# Shaping a minibinder for a bacterial phage associated protein

The starting design is a 64-residue minibinder that lays its first strand alongside a strand of its target, a phage associated protein from bacteria.

Target sequence: MMIKNLKLENSVATGNIELSCKNRIEYVDIIFDDESNNIENVLKIQPIIHKVEKFFKDFDIDKLLLMIAKEVNEACYEQSDYQPKESDNIKLADNLQIVNIYAYLTDMVITFYSPLFLPDMNISCQIIYRNKEVENLEIYDK

Starting binder: MLNFRIRRNRRGKPKHSEAELDDGTPIRAVFLPPDDEDPDTMRILLFDEDGNLLEERRRRIFPP

Computed backbone of the complex, before any changes:
């Protein structure tokens, strides 16, 4: 996996990451942002690039999509009598798209979208590189 | 249409979710899967804290 097309515009570094999942290649926008938007050159983001590339090299993207799908279905159906089945998680994971990634030194925020099951909403979460945990998952109207 | 969000608590035990309108008003969001009588439609029901129905959103879905 490789981050490509690095550029610095308006003190924000951006690029694309090639992700291989379900036998297809997706090109996902990645933004390197330090809350202050004060990145002066791309050499300052090399440690972040290393963390992101290592994470996706070491962690199966299809497994990540299934983890997110399970969390989303649990959250959506928490207040109903319906208990989501593994087949529901697989169907949702099959339809999830990665919209973009905001990458930081210790974590990244990934936004997902499901056009078939949640067409009006986005899904975001925090992924911590060290322990591969999903945190702060939100499902919200666009 | 009322815009809302669902936030899940930290990973741990047990996880649970909180929902609110964009203005911060707490709500309960109930997602209902398609049933046999309407297999292509999911419903989302938004209730206020007192249990009053604020909105019913119907969404056509097309399973793969």
């Amino acid at each position: 996996m490789m981050i490509k097309n690095l550029k610095l515009e308006n003190s924000v570094a951006t690029g694309n990451i090639e992700l291989s999942c379900k036998n297809r290649i997706e090109y996902v926008d990645i933004i390197f942002d330090d809350e202050s938007n004060n990145i002066e050159n791309v050499l300052k983001i090399q440690p972040i690039i290393h963390k992101v590339e290592k994470f996706f090299k070491d962690f199966d993207i299809d497994k990540l999509l299934l983890m997110i799908a399970k969390e989303v279905n649990e959250a959506c159906y928490e207040q109903s009598d319906y208990q989501p089945k593994e087949s529901d998680n697989i169907k949702l994971a099959d339809n999830l798209q990665i919209v973009n990634i905001y990458a930081y030194l210790t974590d990244m925020v990934i936004t997902f979208y499901s056009p078939l099951f949640l067409p009006d909403m986005n899904i975001s979460c925090q992924i911590i590189y060290r322990n591969k945990e999903v945190e702060n998952l939100e499902i919200y109207d666009k | 249409m009322l815009n809302f969000r669902i936030r899940r608590n930290r990973r741990g035990k047990p996880k649970h979710s909180e929902a609110e309108l964009d203005d911060g008003t707490p709500i309960r969001a109930v997602f209902l899967p398609p049933d046999d009588e309407d297999p292509d439609t999911m419903r989302i029901l938004l209730f206020d804290e007192d249990g009053n129905l604020l909105e019913e959103r119907r969404r056509r879905i097309f399973p793969p």

Every structure and every change in binding here comes from computation, not experiment.

The binder's F4, I6 and R8 pair backbone to backbone with the target's D141, I139 and L137. R8 also forms salt bridges with the target's acidic E71, E74 and E78, while binder F31 rests against target C76 and Y77. Throughout, residues numbered above 64 are the target's and the rest are the binder's. Each mutant is built on and compared with the reference, the best design so far.

## V30→T + P33→M

Would V30→T + P33→M give us a better binder? No, a far worse one is predicted. In the reference, V30 on the third strand lies against target Q79 and S80, and loop residue P33 against Y77 and Y82. The mutant cannot be placed reliably on the target. Proline's rigidity may matter, but neither replacement is tested alone.

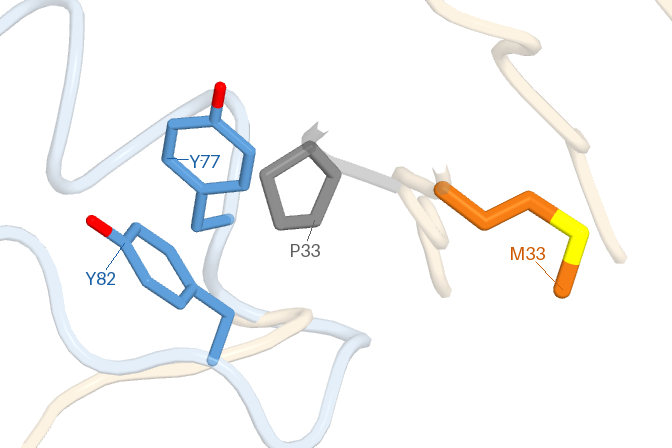
P33→M near target Y77 and Y82, with the mutant laid onto the reference pose, the old side chain gray, the new one orange and target residues blue. The close-ups each come from a single predicted structure, whose polar contacts are dashed; some don't hold up in repeat predictions, and the text doesn't count them.

## R59→T

Assume R59→T is introduced. Is binding predicted to drop? No, it is predicted to rise. Arginine on the fifth strand forms a salt bridge with target D120, which threonine gives up to settle against P119. A compact side chain may suit this target loop better than a long, flexible one. This mutant becomes the reference.

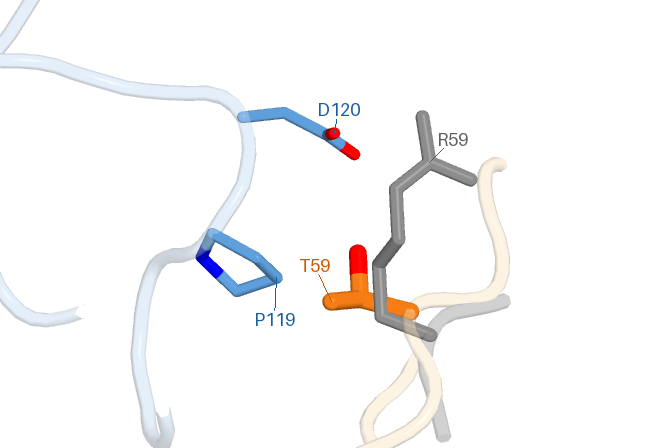
R59→T beside target P119 and D120.

## F4→N

Can you tell me whether F4→N improves affinity? No, predicted affinity falls steeply. F4 covers target M121 while its backbone bonds to D141; with asparagine, no dependable bound arrangement emerges. A small polar amide is probably a poor substitute for a hydrophobic group against methionine.

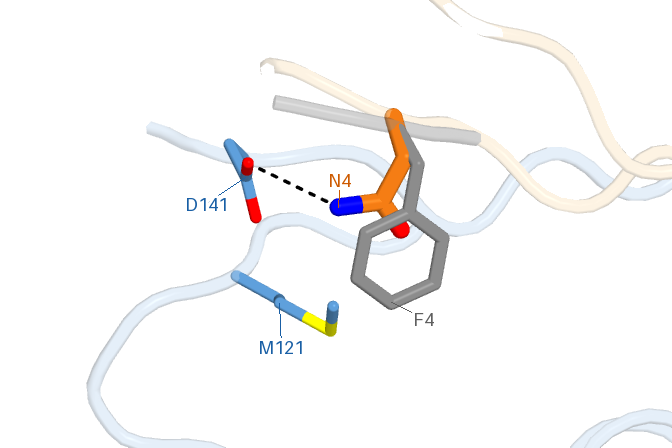
F4→N with target M121 and D141.

## S17→H + T59→Y

Would ordering S17→H + T59→Y get us a better binder? No, the prediction is a worse one. S17, on the second strand, touches target A75 and hydrogen-bonds to E78. Histidine keeps the backbone bond to E78, bonds to A75's backbone and reaches Q79. Y59 adds a hydrogen bond to D120, while R8 stops packing against E71. Extra bulk may cost more than the new contacts repay.

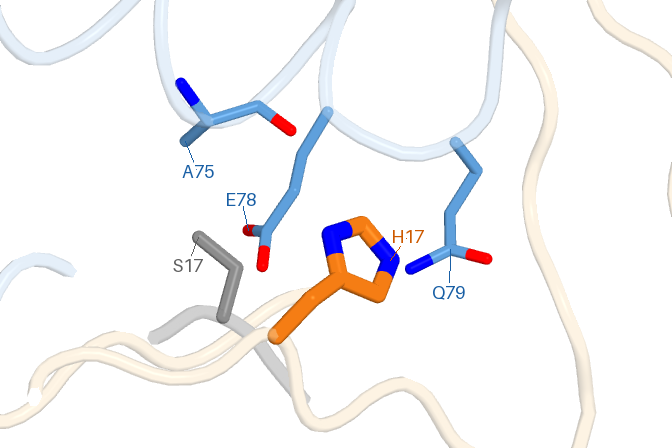
S17→H among target A75, E78 and Q79.

## N3→R + K15→P + F62→Q

Suppose we make N3→R + K15→P + F62→Q, all in loops. Should we expect binding to drop? No, it is predicted to strengthen. N3 merely leans on target D141, whereas R3 also bonds to the backbone of D141 and K142. F62 grazes L116, whereas Q62 pairs with it backbone to backbone. These gains plausibly outweigh the loss of K15's salt bridge to E71. All three replacements enter the reference.

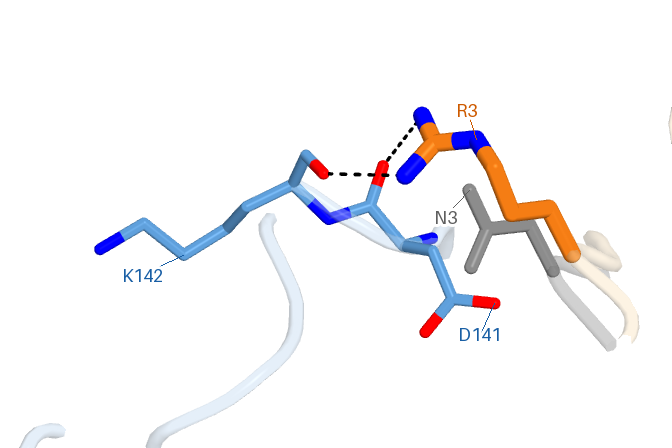
N3→R beside target D141 and K142.

## S17→T + M42→Y + Q62→P

Does S17→T + M42→Y + Q62→P improve affinity? No, computed affinity drops. Y42, on the fourth strand, bonds to the backbone of target F117, a residue methionine only brushes. But T17 loses serine's backbone bond to E78, and P62 loses the pairing with L116. Proline has no amide hydrogen to donate, which may explain part of the decline.

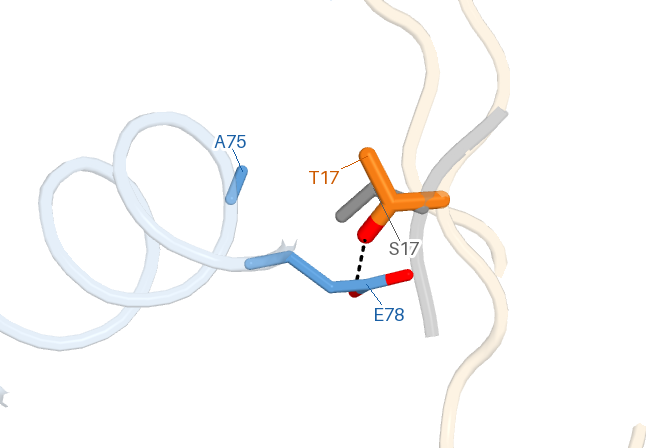
S17→T with target A75 and E78.

## V30→K

Would V30→K give us a better binder than we have now? No, an equivalent one is predicted. Lysine lies against target Q79 and S80 just as valine does, so this polar spot seems to accept either. The reference keeps valine.

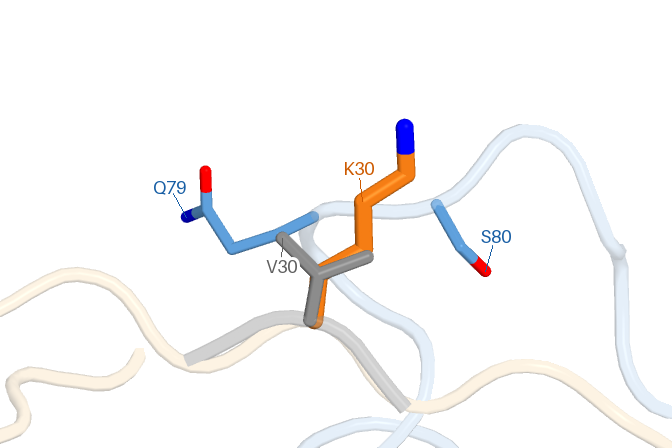
V30→K next to target Q79 and S80.

## F4→I + S17→A

Assume F4→I + S17→A is introduced. Is binding predicted to drop? Yes, and sharply. The start of the binder slips by two residues: L2 takes over F4's place at target M121 and D141, I4 pairs with I139, and R3 loses its hold. Alanine also lacks the hydroxyl that serine offers E78. Either the slip or the missing bond could be costly.

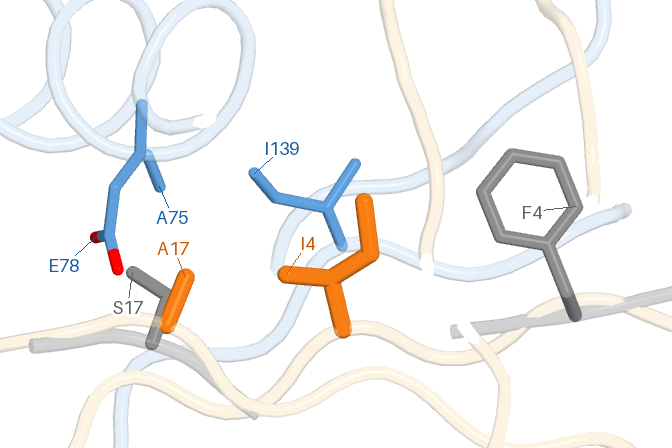
F4→I + S17→A with target A75, E78 and I139, the reference binder laid onto the new pose.

## I6→F + F31→Y + I61→L

Who can say whether I6→F + F31→Y + I61→L improves affinity? It does not; modelled affinity is far lower. F6 adds packing against target A75 and I139, but S17 leaves A75 and R8 loses its bridge to E74. Y31 gives up M121 and the backbone bond to S80, and loop residue L61 lets go of F117. With losses so widespread, no single replacement can be blamed.

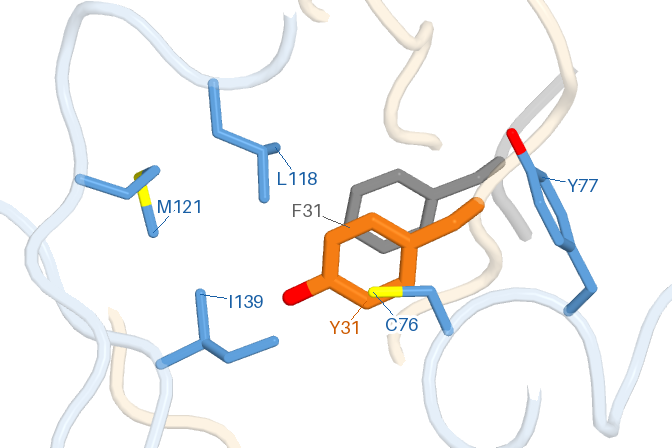
F31→Y among target C76, Y77, L118, M121 and I139.

## I6→Y

Would I6→Y alone make a better binder? No, a much worse one is expected. Tyrosine keeps the strand pairing with target I139, packs against it and A75, and bonds to A75's backbone. Meanwhile S17 loses A75, and R8 loses its E71 salt bridge and its packing against L137. The large ring appears to crowd its neighbours out of useful contacts.

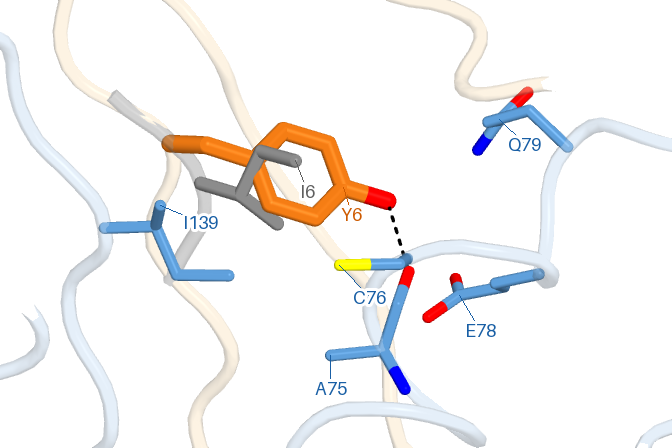
I6→Y among target A75, C76, E78, Q79 and I139.

## F4→I + M42→R

Suppose we introduce F4→I + M42→R. Is binding predicted to fall? No, it is predicted to stay about level. This time I4 preserves phenylalanine's contacts with target M121 and D141. R42 replaces methionine's glancing contacts with a bond to F117's backbone and a salt bridge to D120. Isoleucine can apparently serve at position 4, though R42 may be masking a cost. Neither is kept.

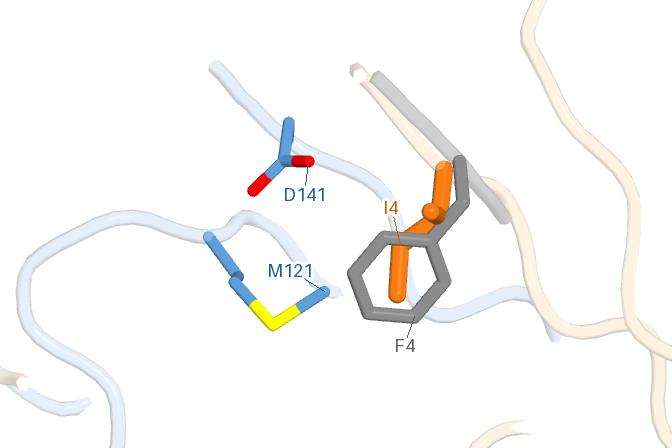
F4→I beside target M121 and D141.

## I6→F + S17→N

Can you tell me whether I6→F + S17→N raises affinity? No, predicted affinity declines. F6 again presses on target A75 and I139. N17 bonds to A75's backbone and to E78, but lacks serine's backbone bond. R8 loses its bridges to E71 and E74, and F31 its bond to S80. Once more, a ring at position 6 accompanies a disturbed R8, suggesting crowding.

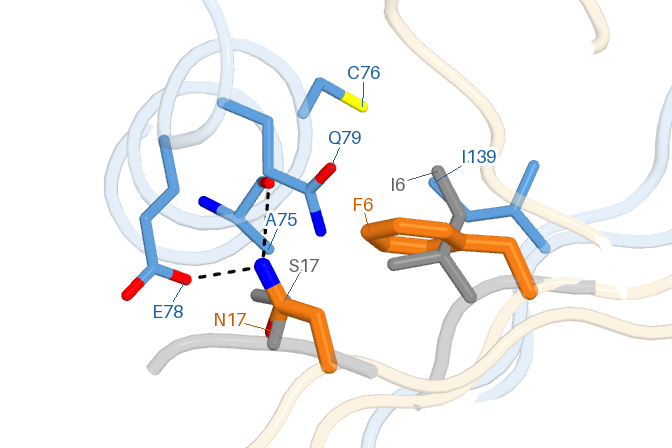
I6→F + S17→N with target A75, C76, E78, Q79 and I139.

## A29→I + P64→W

Would ordering A29→I + P64→W get us a better binder? No, the two are predicted to bind about equally. Position 29, on the third strand, hardly meets the target either way. At the binder's tail, P64 touches target K91, while tryptophan spreads over Y77, Y82, D88 and F117 and bonds to K91 through its backbone. The contacts do not explain why this brings no gain. The reference stands.

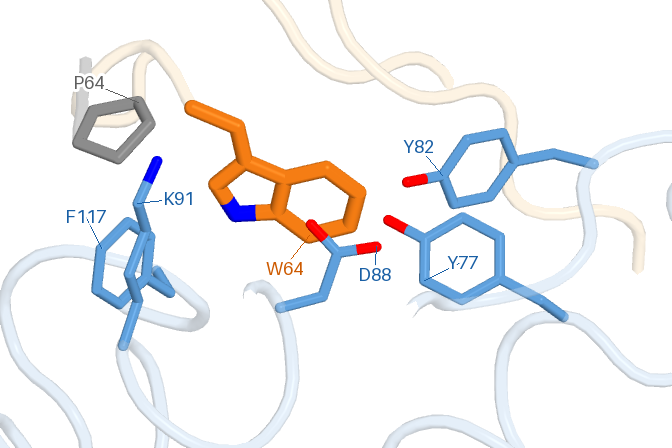
P64→W among target Y77, Y82, D88, K91 and F117.

## L2→V + R3→A + R8→M

Assume L2→V + R3→A + R8→M is introduced. Is binding predicted to drop? Yes, by a wide margin. Position 2 stays peripheral, but A3 loses arginine's bonds to the backbone of target D141 and K142. M8 keeps the pairing with L137 yet, being uncharged, cannot form salt bridges with E71, E74 and E78. Losing those bridges is a likely contributor.

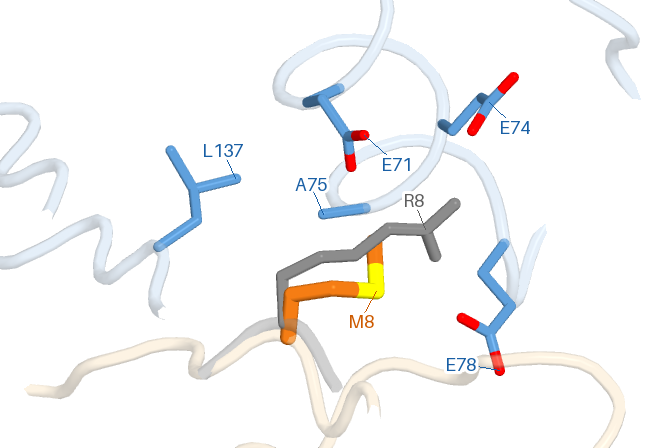
R8→M with target E71, E74, A75, E78 and L137.

## R3→Q + I6→R + A29→V

Does R3→Q + I6→R + A29→V improve affinity? No, computed affinity is much lower, and no trustworthy complex is found. In the reference, R3 holds the target's chain end, I6 pairs with I139, and A29 only skims the surface. A long, charged side chain may fit badly at position 6, although the three effects cannot be separated.

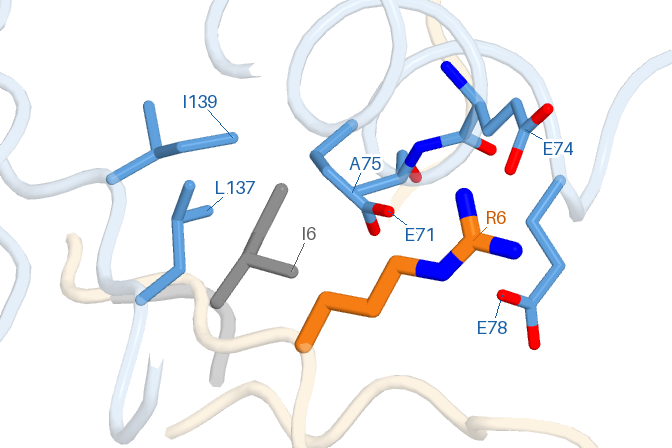
I6→R with target E71, E74, A75, E78, L137 and I139, the mutant laid onto the reference pose.

## R10→M + H16→W

Would R10→M + H16→W give us a better binder? Yes, a better one is predicted. Loop residue R10 forms a salt bridge with target E71 and bonds to V134's backbone. Methionine instead nestles among E71, V134, E135 and L137, and R8 gains packing against E71 and E74. Position 16, on the second strand, only grazes E78 before and after. Closer packing around M10 is therefore the likelier cause, though it is not isolated. Both replacements join the reference.

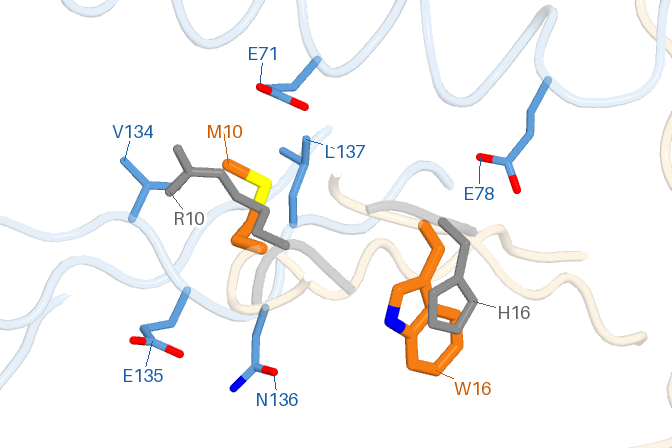
R10→M + H16→W with target E71, E78, V134, E135, N136 and L137.

## R8→P + M10→E + S17→A

Suppose we make R8→P + M10→E + S17→A. Is binding expected to drop? Yes, a large drop is predicted, with no convincing placement on the target. Chemistry suggests why: proline can supply neither R8's salt bridges nor an amide hydrogen for pairing with target L137. Glutamate brings negative charge near E71 and E135, and alanine removes the hydroxyl that meets E78.

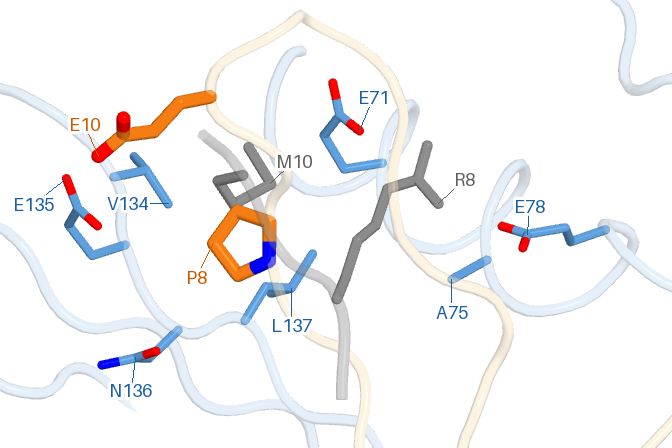
R8→P + M10→E with target E71, A75, E78, V134, E135, N136 and L137, the mutant laid onto the reference pose.

## R28→L

Can you tell me whether R28→L improves affinity? No, predicted affinity is about steady. Both side chains reach from the third strand to rest on target Q79, so the charge here seems dispensable. The reference keeps arginine.

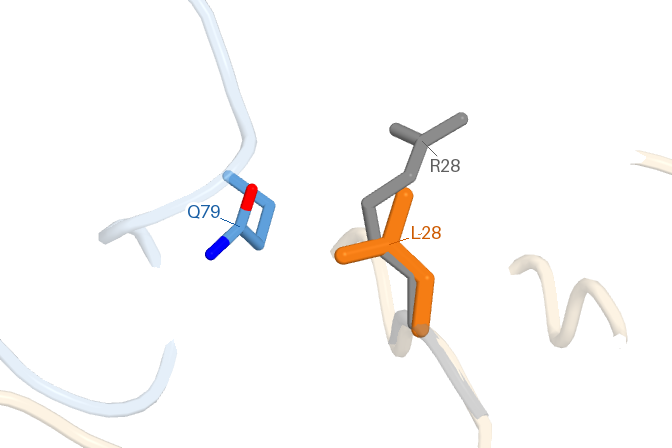
R28→L beside target Q79.

## The resulting design and what the target wants

The best design carries N3→R + R10→M + K15→P + H16→W + R59→T + F62→Q, and it is predicted to bind far better than the starting design.

Final binder: MLRFRIRRNMRGKPPWSEAELDDGTPIRAVFLPPDDEDPDTMRILLFDEDGNLLEERRTRIQPP

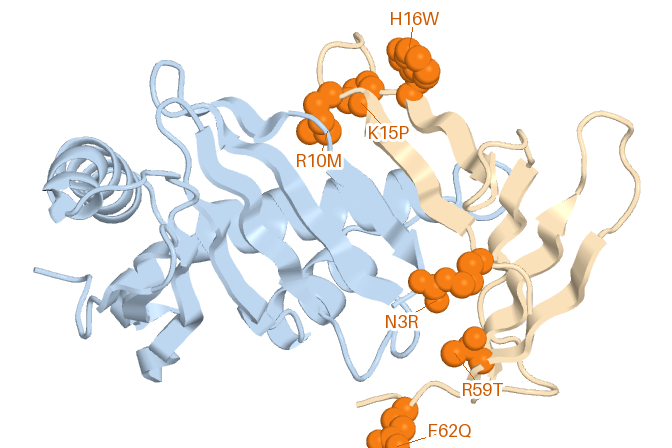
The whole final complex, with the target pale blue, the binder pale orange and side chains that differ from the start as orange spheres.

The predictions favor a binder whose first strand stays paired, in register, with target L137, I139 and D141. Along that strand, position 4 needs a hydrophobic side chain to cover M121: phenylalanine, or in some settings isoleucine. Position 6 does best with isoleucine, and position 8 with an arginine facing E71, E74 and E78. Nearby, a small serine at 17 bonds to E78 and phenylalanine at 31 rests on the target's helix, though both are only ever replaced alongside other residues.

Around this core, the favored combination has arginine at 3 reaching the target's chain end, methionine at 10 against V134 and L137, a compact threonine at 59 beside P119, and glutamine at 62 pairing its backbone with L116. Positions 28, 30 and 64 each tolerate a very different side chain without predicted benefit.

The predictions argue against a small polar residue at 4, rings or arginine at 6, loss of the positive charge at 8, an acid at 10, and proline wherever the backbone must donate a hydrogen bond. Only asparagine at 4 and tyrosine at 6 are shown to be unfavorable on their own; the rest is inferred from combined replacements. Above all, a new contact with this target seems worth little when it displaces those that R8 and S17 already make.